# Side-chain substitutions in a minibinder against a Hymenobacter MerR-type protein

The starting design is a 78-residue helical minibinder that lies along the helices of its target, an HTH merR-type domain-containing protein from Hymenobacter.

Target sequence: METHIITITFHDCATRYGLSETDVRDFVELGVLHPAPNVPDALHDEPLHVARVARLYHELGLSKDSLEVVLAMRQRLEQLQLELVQQRARVQQLEVFLHGSGPMLEY

Starting design: SKSKADNYSIEEEEKILFDAMDPIPNFREDNRGDSEMQQKYIDTSVELAEKLAAKGDKEIAGILLRRAGEVLEEKENQ

Predicted structure:
Amino acid sequence: METHIITITFHDCATRYGLSETDVRDFVELGVLHPAPNVPDALHDEPLHVARVARLYHELGLSKDSLEVVLAMRQRLEQLQLELVQQRARVQQLEVFLHGSGPMLEY
Amino acid sequence: SKSKADNYSIEEEEKILFDAMDPIPNFREDNRGDSEMQQKYIDTSVELAEKLAAKGDKEIAGILLRRAGEVLEEKENQ
């Protein structure tokens, strides 16, 4: 996953993502969007993340609280996937060491 | 407590949801045959569905449970 955090003004949120200032402020309060530290009325987030929030909110009609939960679960799945990839790599190294053959038997 | 346009089929809503929720493209297919990851996905999806239903988002909760059931069938057939 590429991280590409930039400063996004509330004006751009409204014009590009369809998120009103009220919506953006509510999402900031919920921790879904992140305010720019030294730029008033702006976010410090990935454009892809802001687009994802806007799409979930407008196209699925999720409440703002529900959207927070969906994004938290996405983060949990990401962490689980990363852990699995790391464990799979460790198991493959050990099996090559122990057996000298490459094929994984259990998938 | 929500309002949405009537323009989306369940299949379209499913695509929107999982394009946003899955951490990588093709997450389901990339983990096909991996019973441990499939079970974690099922457990996470059920937990999310319960939370969304409690918040009034029952349609989206249903989409999550449908996907979880499909993954469970895949897991049991491998």

All structures and outcomes here are computed, not measured, with each effect judged by how a structure prediction model rates one interface against another.

The binder's first helix rests against target R52, R55, L56, E59 and L60, and the following loop meets target R74, L77 and E78. Its second helix touches target Q81. Its third covers a nonpolar stripe formed by target V69, V70, M73, L77, L80 and L84, with polar contacts at either end.

Each variant is compared with the working design, the highest-ranked sequence up to that point. Substitutions always refer to the binder.

## F27N

Binder F27, in the second helix, lies against target Q81. Replacing it with asparagine makes predicted affinity fall sharply. The model cannot place this variant with confidence, so its contacts are unknown. The ring may supply a broad surface, or support for the local fold, that a small amide cannot.

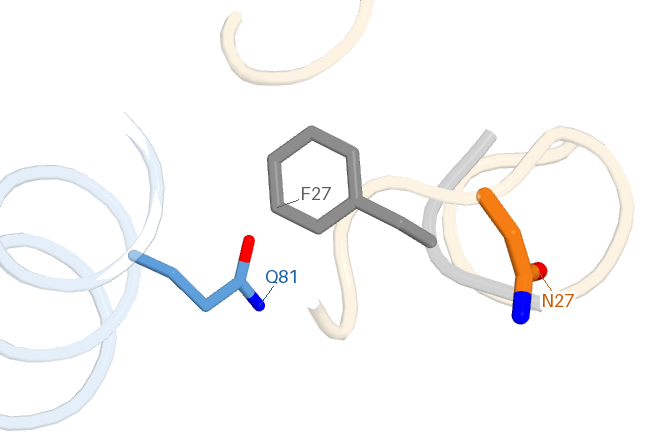
F27N beside target Q81, with the old side chain gray, the new one orange and target residues blue. These views use one predicted model apiece and draw its polar contacts as dashes; the text goes by what most predictions agree on, which may be fewer bonds.

## D22A

Alanine replaces D22, a binder loop residue with a backbone hydrogen bond to target R74. The variant ranks far lower and has no reliable docked arrangement. Alanine retains the backbone, so that bond alone does not readily explain the loss. The carboxylate perhaps shapes the loop or complements nearby target arginines.

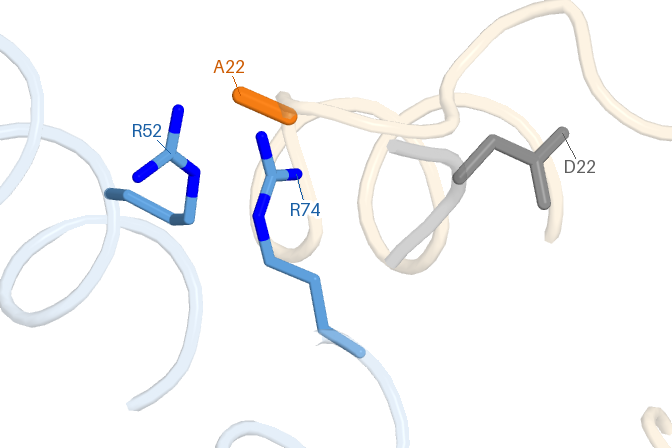
D22A laid onto the earlier design's pose, with target R52 and R74.

## E13F

In the binder's first helix, E13 leans on target L60 and here becomes phenylalanine. By the model, the variant is much less likely to bind, and its position on the target is uncertain. Although the neighbour is a leucine, this site may need a flexible side chain whose polar tip can turn toward water.

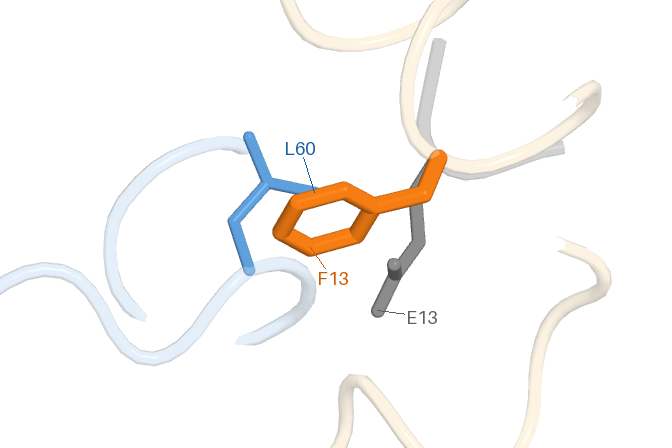
E13F and target L60.

## L17W

One helical turn along, binder L17 also touches target L60. With tryptophan in its place, predicted affinity is far lower. No dependable complex emerges, but a plausible reason is that the large indole overfills a space suited to leucine.

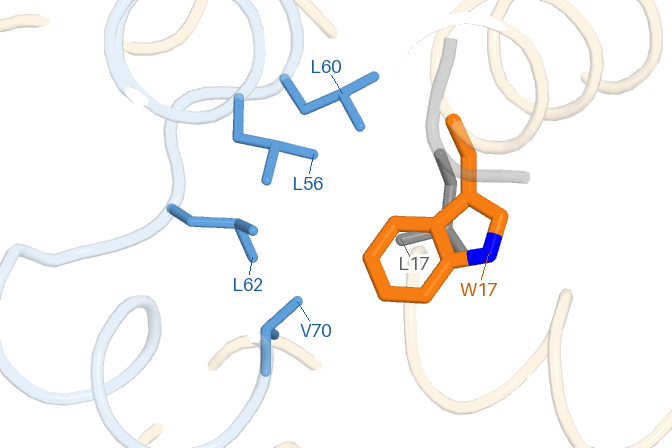
L17W among target L56, L60, L62 and V70.

## D57E

Binder D57, in the loop after the third helix, contacts target L62 and hydrogen-bonds to target S66. Lengthening it to glutamate raises predicted affinity, and D57E enters the working design.

E57 keeps both interactions, lies against target S66 and adds a hydrogen bond to the backbone of target S63. The extra methylene probably lets the same charge reach the target loop more comfortably.

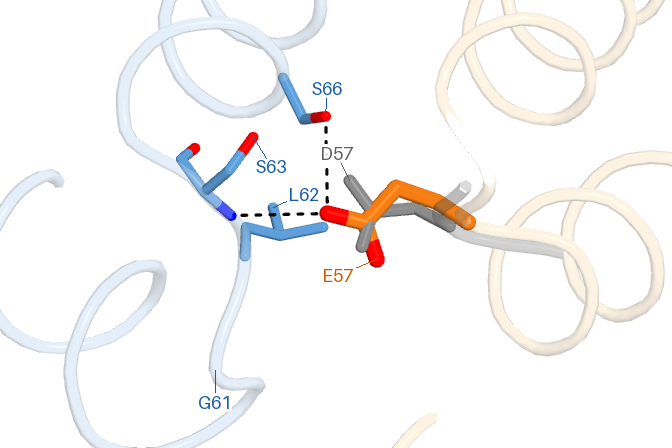
D57E with target G61, L62, S63 and S66.

## D34N

This substitution neutralizes D34, a binder loop residue that forms a salt bridge with target R88. The ranking is essentially unchanged, and aspartate stays. N34 only grazes target L84 and R88, while binder N31 gains a hydrogen bond to target Q81. Either the salt bridge contributes little, as is common near solvent, or small shifts elsewhere offset its loss.

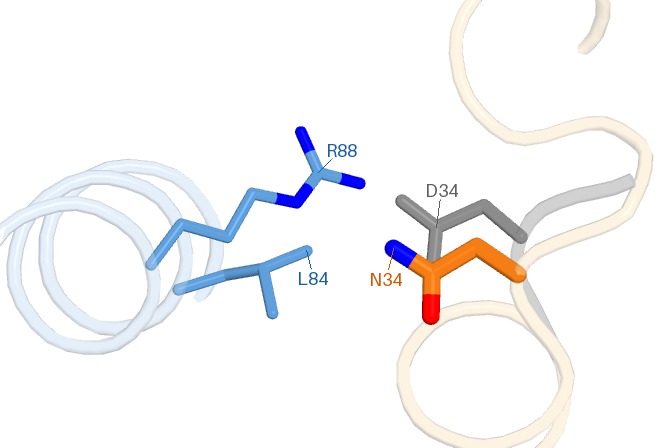
D34N near target L84 and R88.

## N31E

In the working design, N31 of the binder's second helix only brushes target Q81. Glutamate here ranks far lower and is set aside. E31 does hydrogen-bond to target Q81, although binder P23 loses a backbone hydrogen bond to target R74 and binder K51 leaves target M73. These shifts do not clearly account for so large a drop; the added negative charge may be unfavorable.

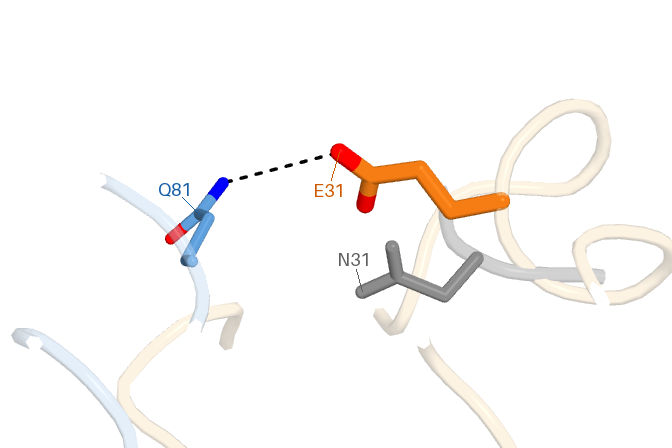
N31E next to target Q81.

## A20F

Binder A20, in the first helix, touches target R52 and L56 and has a backbone hydrogen bond to target R74. Exchanging its methyl group for the side chain of phenylalanine gives a higher predicted affinity, so A20F is carried forward with D57E.

F20 preserves those contacts and also reaches target H49, V70 and L71 while resting on R74. The ring appears to fill a partly nonpolar hollow between target helices that alanine leaves open.

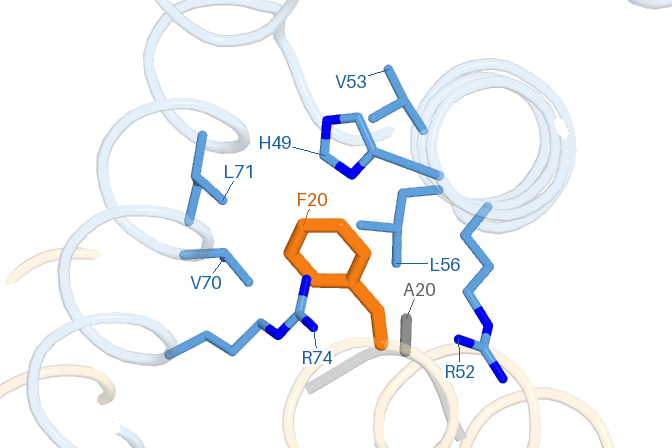
A20F amid target H49, R52, V53, L56, V70, L71 and R74.

## L52K

Lysine takes the place of binder L52, which sits in the third helix against target S66 and V70. The model finds this variant far less likely to bind and offers no trustworthy placement for it. Putting a charge against the target's valine probably costs hydration while giving up leucine's close nonpolar fit.

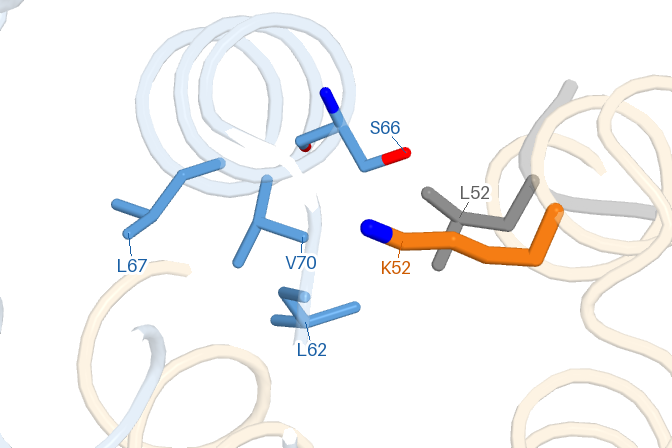
L52K laid onto the earlier design's pose, with target L62, S66, L67 and V70.

## F20Q

Binder F20, which spans target H49, R52, L56, V70, L71 and R74, now becomes glutamine. Predicted affinity falls, and phenylalanine remains. Q20 has backbone hydrogen bonds to target R52 and R74 and lies along target R52, R55 and L56, but no longer reaches H49, V70 or L71. A polar amide is presumably a poorer match for this site than a hydrocarbon side chain.

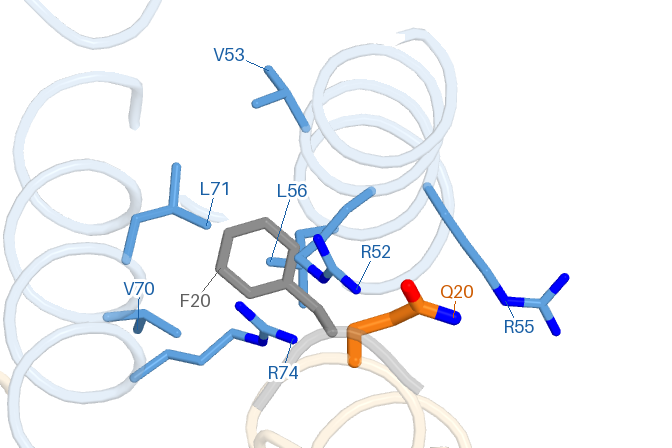
F20Q with target R52, V53, R55, L56, V70, L71 and R74.

## N31E alongside F20

Glutamate again replaces binder N31, which still has only a glancing contact with target Q81, this time in the design carrying F20. The resulting predicted affinity is much lower. E31 makes no lasting contact with the target, binder F27 parts from target Q81, and binder F20 from target H49. A penalty in both backgrounds, with or without a hydrogen bond, suggests that glutamate itself is ill suited to this position.

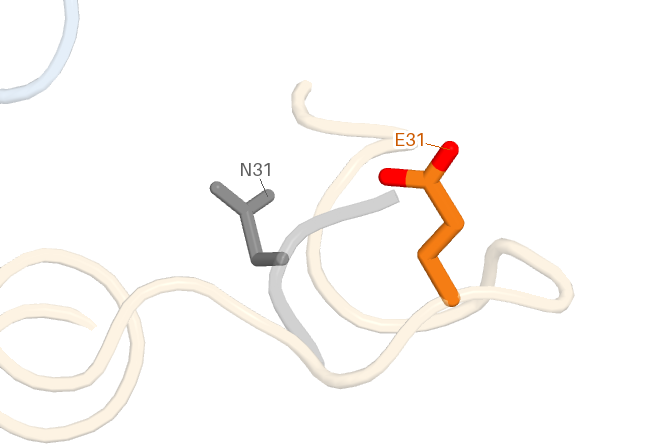
N31E, with the old binder laid onto the new pose and no target residue close enough to be drawn.

## S3R

Near the binder's N-terminus, the loop residue S3 has no consistent partner on the target. Changing it to arginine yields a variant that ranks lower. R3 finds no steady partner either. Farther away, binder M21 and P23 gain contacts while binder E36 and E47 lose them, a mixed pattern that leaves the result unexplained.

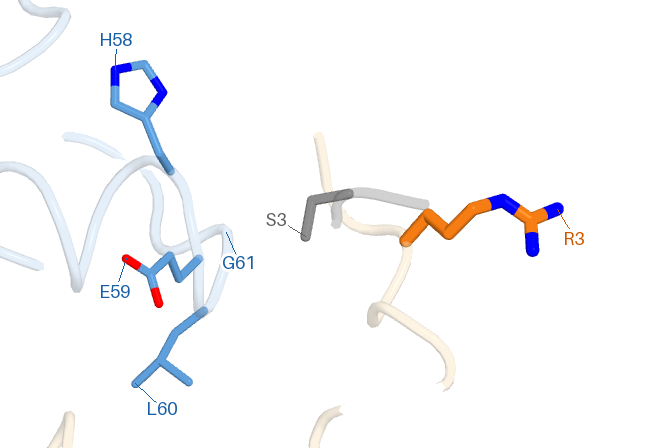
S3R and target H58, E59, L60 and G61.

## L48F

Binder L48, in the third helix, covers target V69, V70 and M73. When it becomes phenylalanine, predicted affinity rises, and L48F joins D57E and A20F in the working design.

F48 retains target V69 and M73 and trades V70 for A72 and R76. Binder M21 also settles against target M73 and L77, though a few contacts lapse, including the backbone hydrogen bond from binder F20 to target R74. The broader ring likely improves coverage of the target's nonpolar stripe.

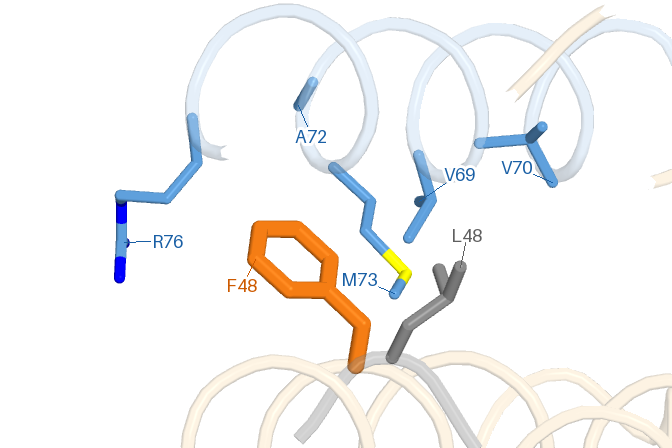
L48F against target V69, V70, A72, M73 and R76.

## F20L

Leucine is substituted for binder F20, whose ring still meets target H49, R52, L56, V70, L71 and R74. By the model, the variant is about as likely to bind, and the working design keeps F20.

L20 touches target R52, R55 and L56, with backbone hydrogen bonds to target R52 and R74. Glutamine has the same partners yet ranks below phenylalanine. Although the backgrounds differ at binder position 48, the comparison suggests that nonpolar bulk matters more than an aromatic ring or its full reach.

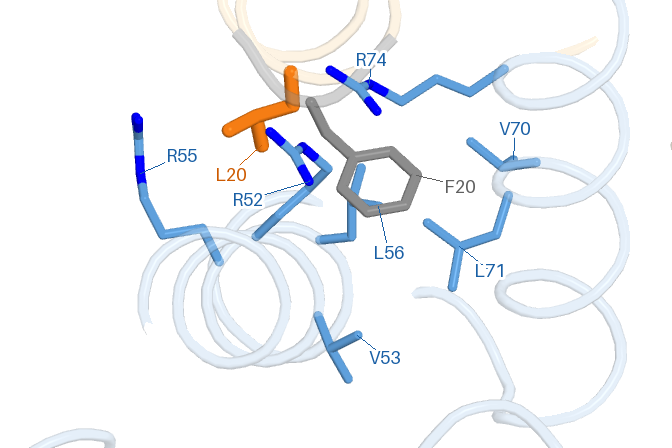
F20L among target R52, V53, R55, L56, V70, L71 and R74.

## I24K

Binder I24, in the loop after the first helix, rests on target Q81. Predicted affinity holds roughly level with lysine there, and the substitution is not adopted. K24 merely skims target M1. Binder P23 loses target L77 and E78, while binder F20 and I60 gain contacts, so the rearrangements may balance out.

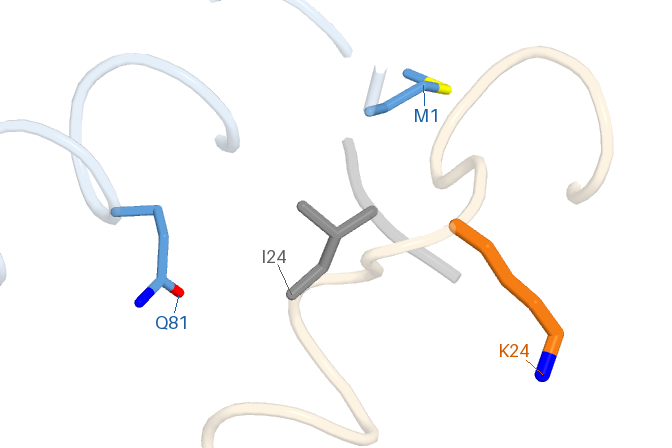
I24K with target M1 and Q81.

## E13K

This substitution reverses the charge of binder E13, still beside target L60. The variant ranks about the same, leaving the working design as it is. K13 touches target L60 just as glutamate does. Both residues have a flexible hydrocarbon stem and a charged tip, which may be why either is tolerated where phenylalanine is not.

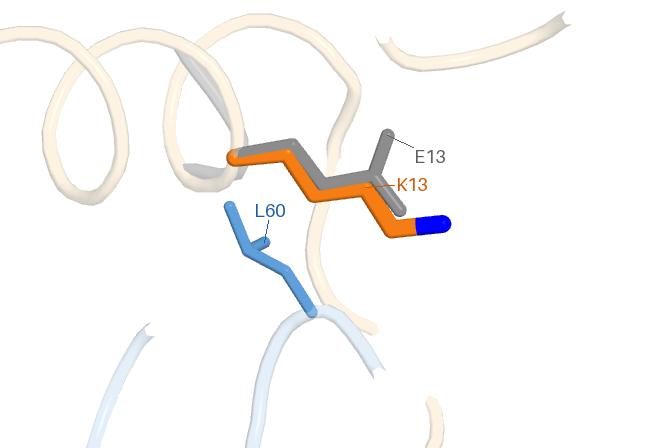
E13K beside target L60.

## I24T

Threonine, smaller and more polar, replaces binder I24 at its contact with target Q81. There is little change in predicted affinity, and isoleucine is retained. T24 has no persistent contact with the target. Taken with the lysine variant, this implies that the isoleucine's contact is dispensable.

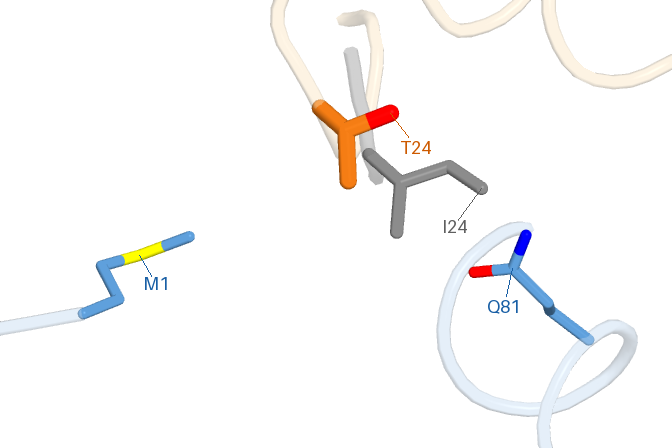
I24T with target M1 and Q81.

## A20F, L48F and D57E together

The best design overall carries A20F, L48F and D57E. It ranks far higher than the starting design, and its interface is predicted with confidence.

Final design: SKSKADNYSIEEEEKILFDFMDPIPNFREDNRGDSEMQQKYIDTSVEFAEKLAAKGEKEIAGILLRRAGEVLEEKENQ

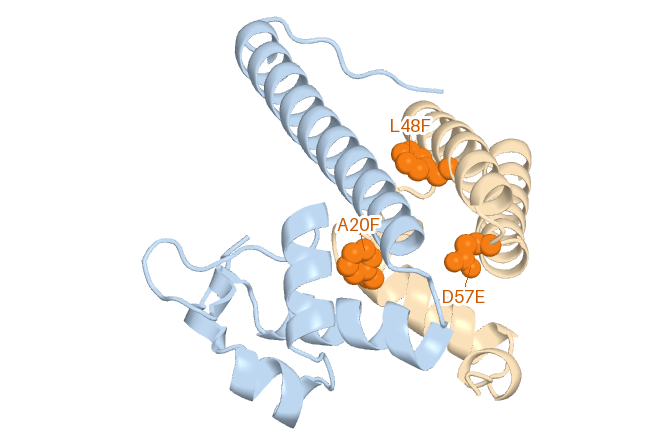
The whole final complex, with the target pale blue, the binder pale orange and the side chains that differ from the start as orange spheres.

## What this target wants from a binder

The predictions favor a nonpolar core fitted to the target's helices. Binder position 20 prefers a sizeable hydrophobic side chain, phenylalanine or leucine, near target R52 and L56. Position 48 does better with phenylalanine than leucine over target V69 and M73. Leucines are best kept at binder positions 17 and 52, where tryptophan and lysine, respectively, sharply lower predicted affinity.

Around that core, the model favors glutamate at binder position 57, long enough to hydrogen-bond to both target S66 and the backbone of target S63. It also favors keeping binder D22, F27 and N31, though each is compared with only one alternative. Binder position 13 accepts a flexible side chain of either charge. Position 24 is permissive, and position 34 can give up its salt bridge at little predicted cost.

The binder changes to avoid, by these predictions, are aromatic bulk at 13, an oversized ring at 17, a polar amide at 20 or 27, truncation at 22, glutamate at 31, lysine at 52 and arginine at 3.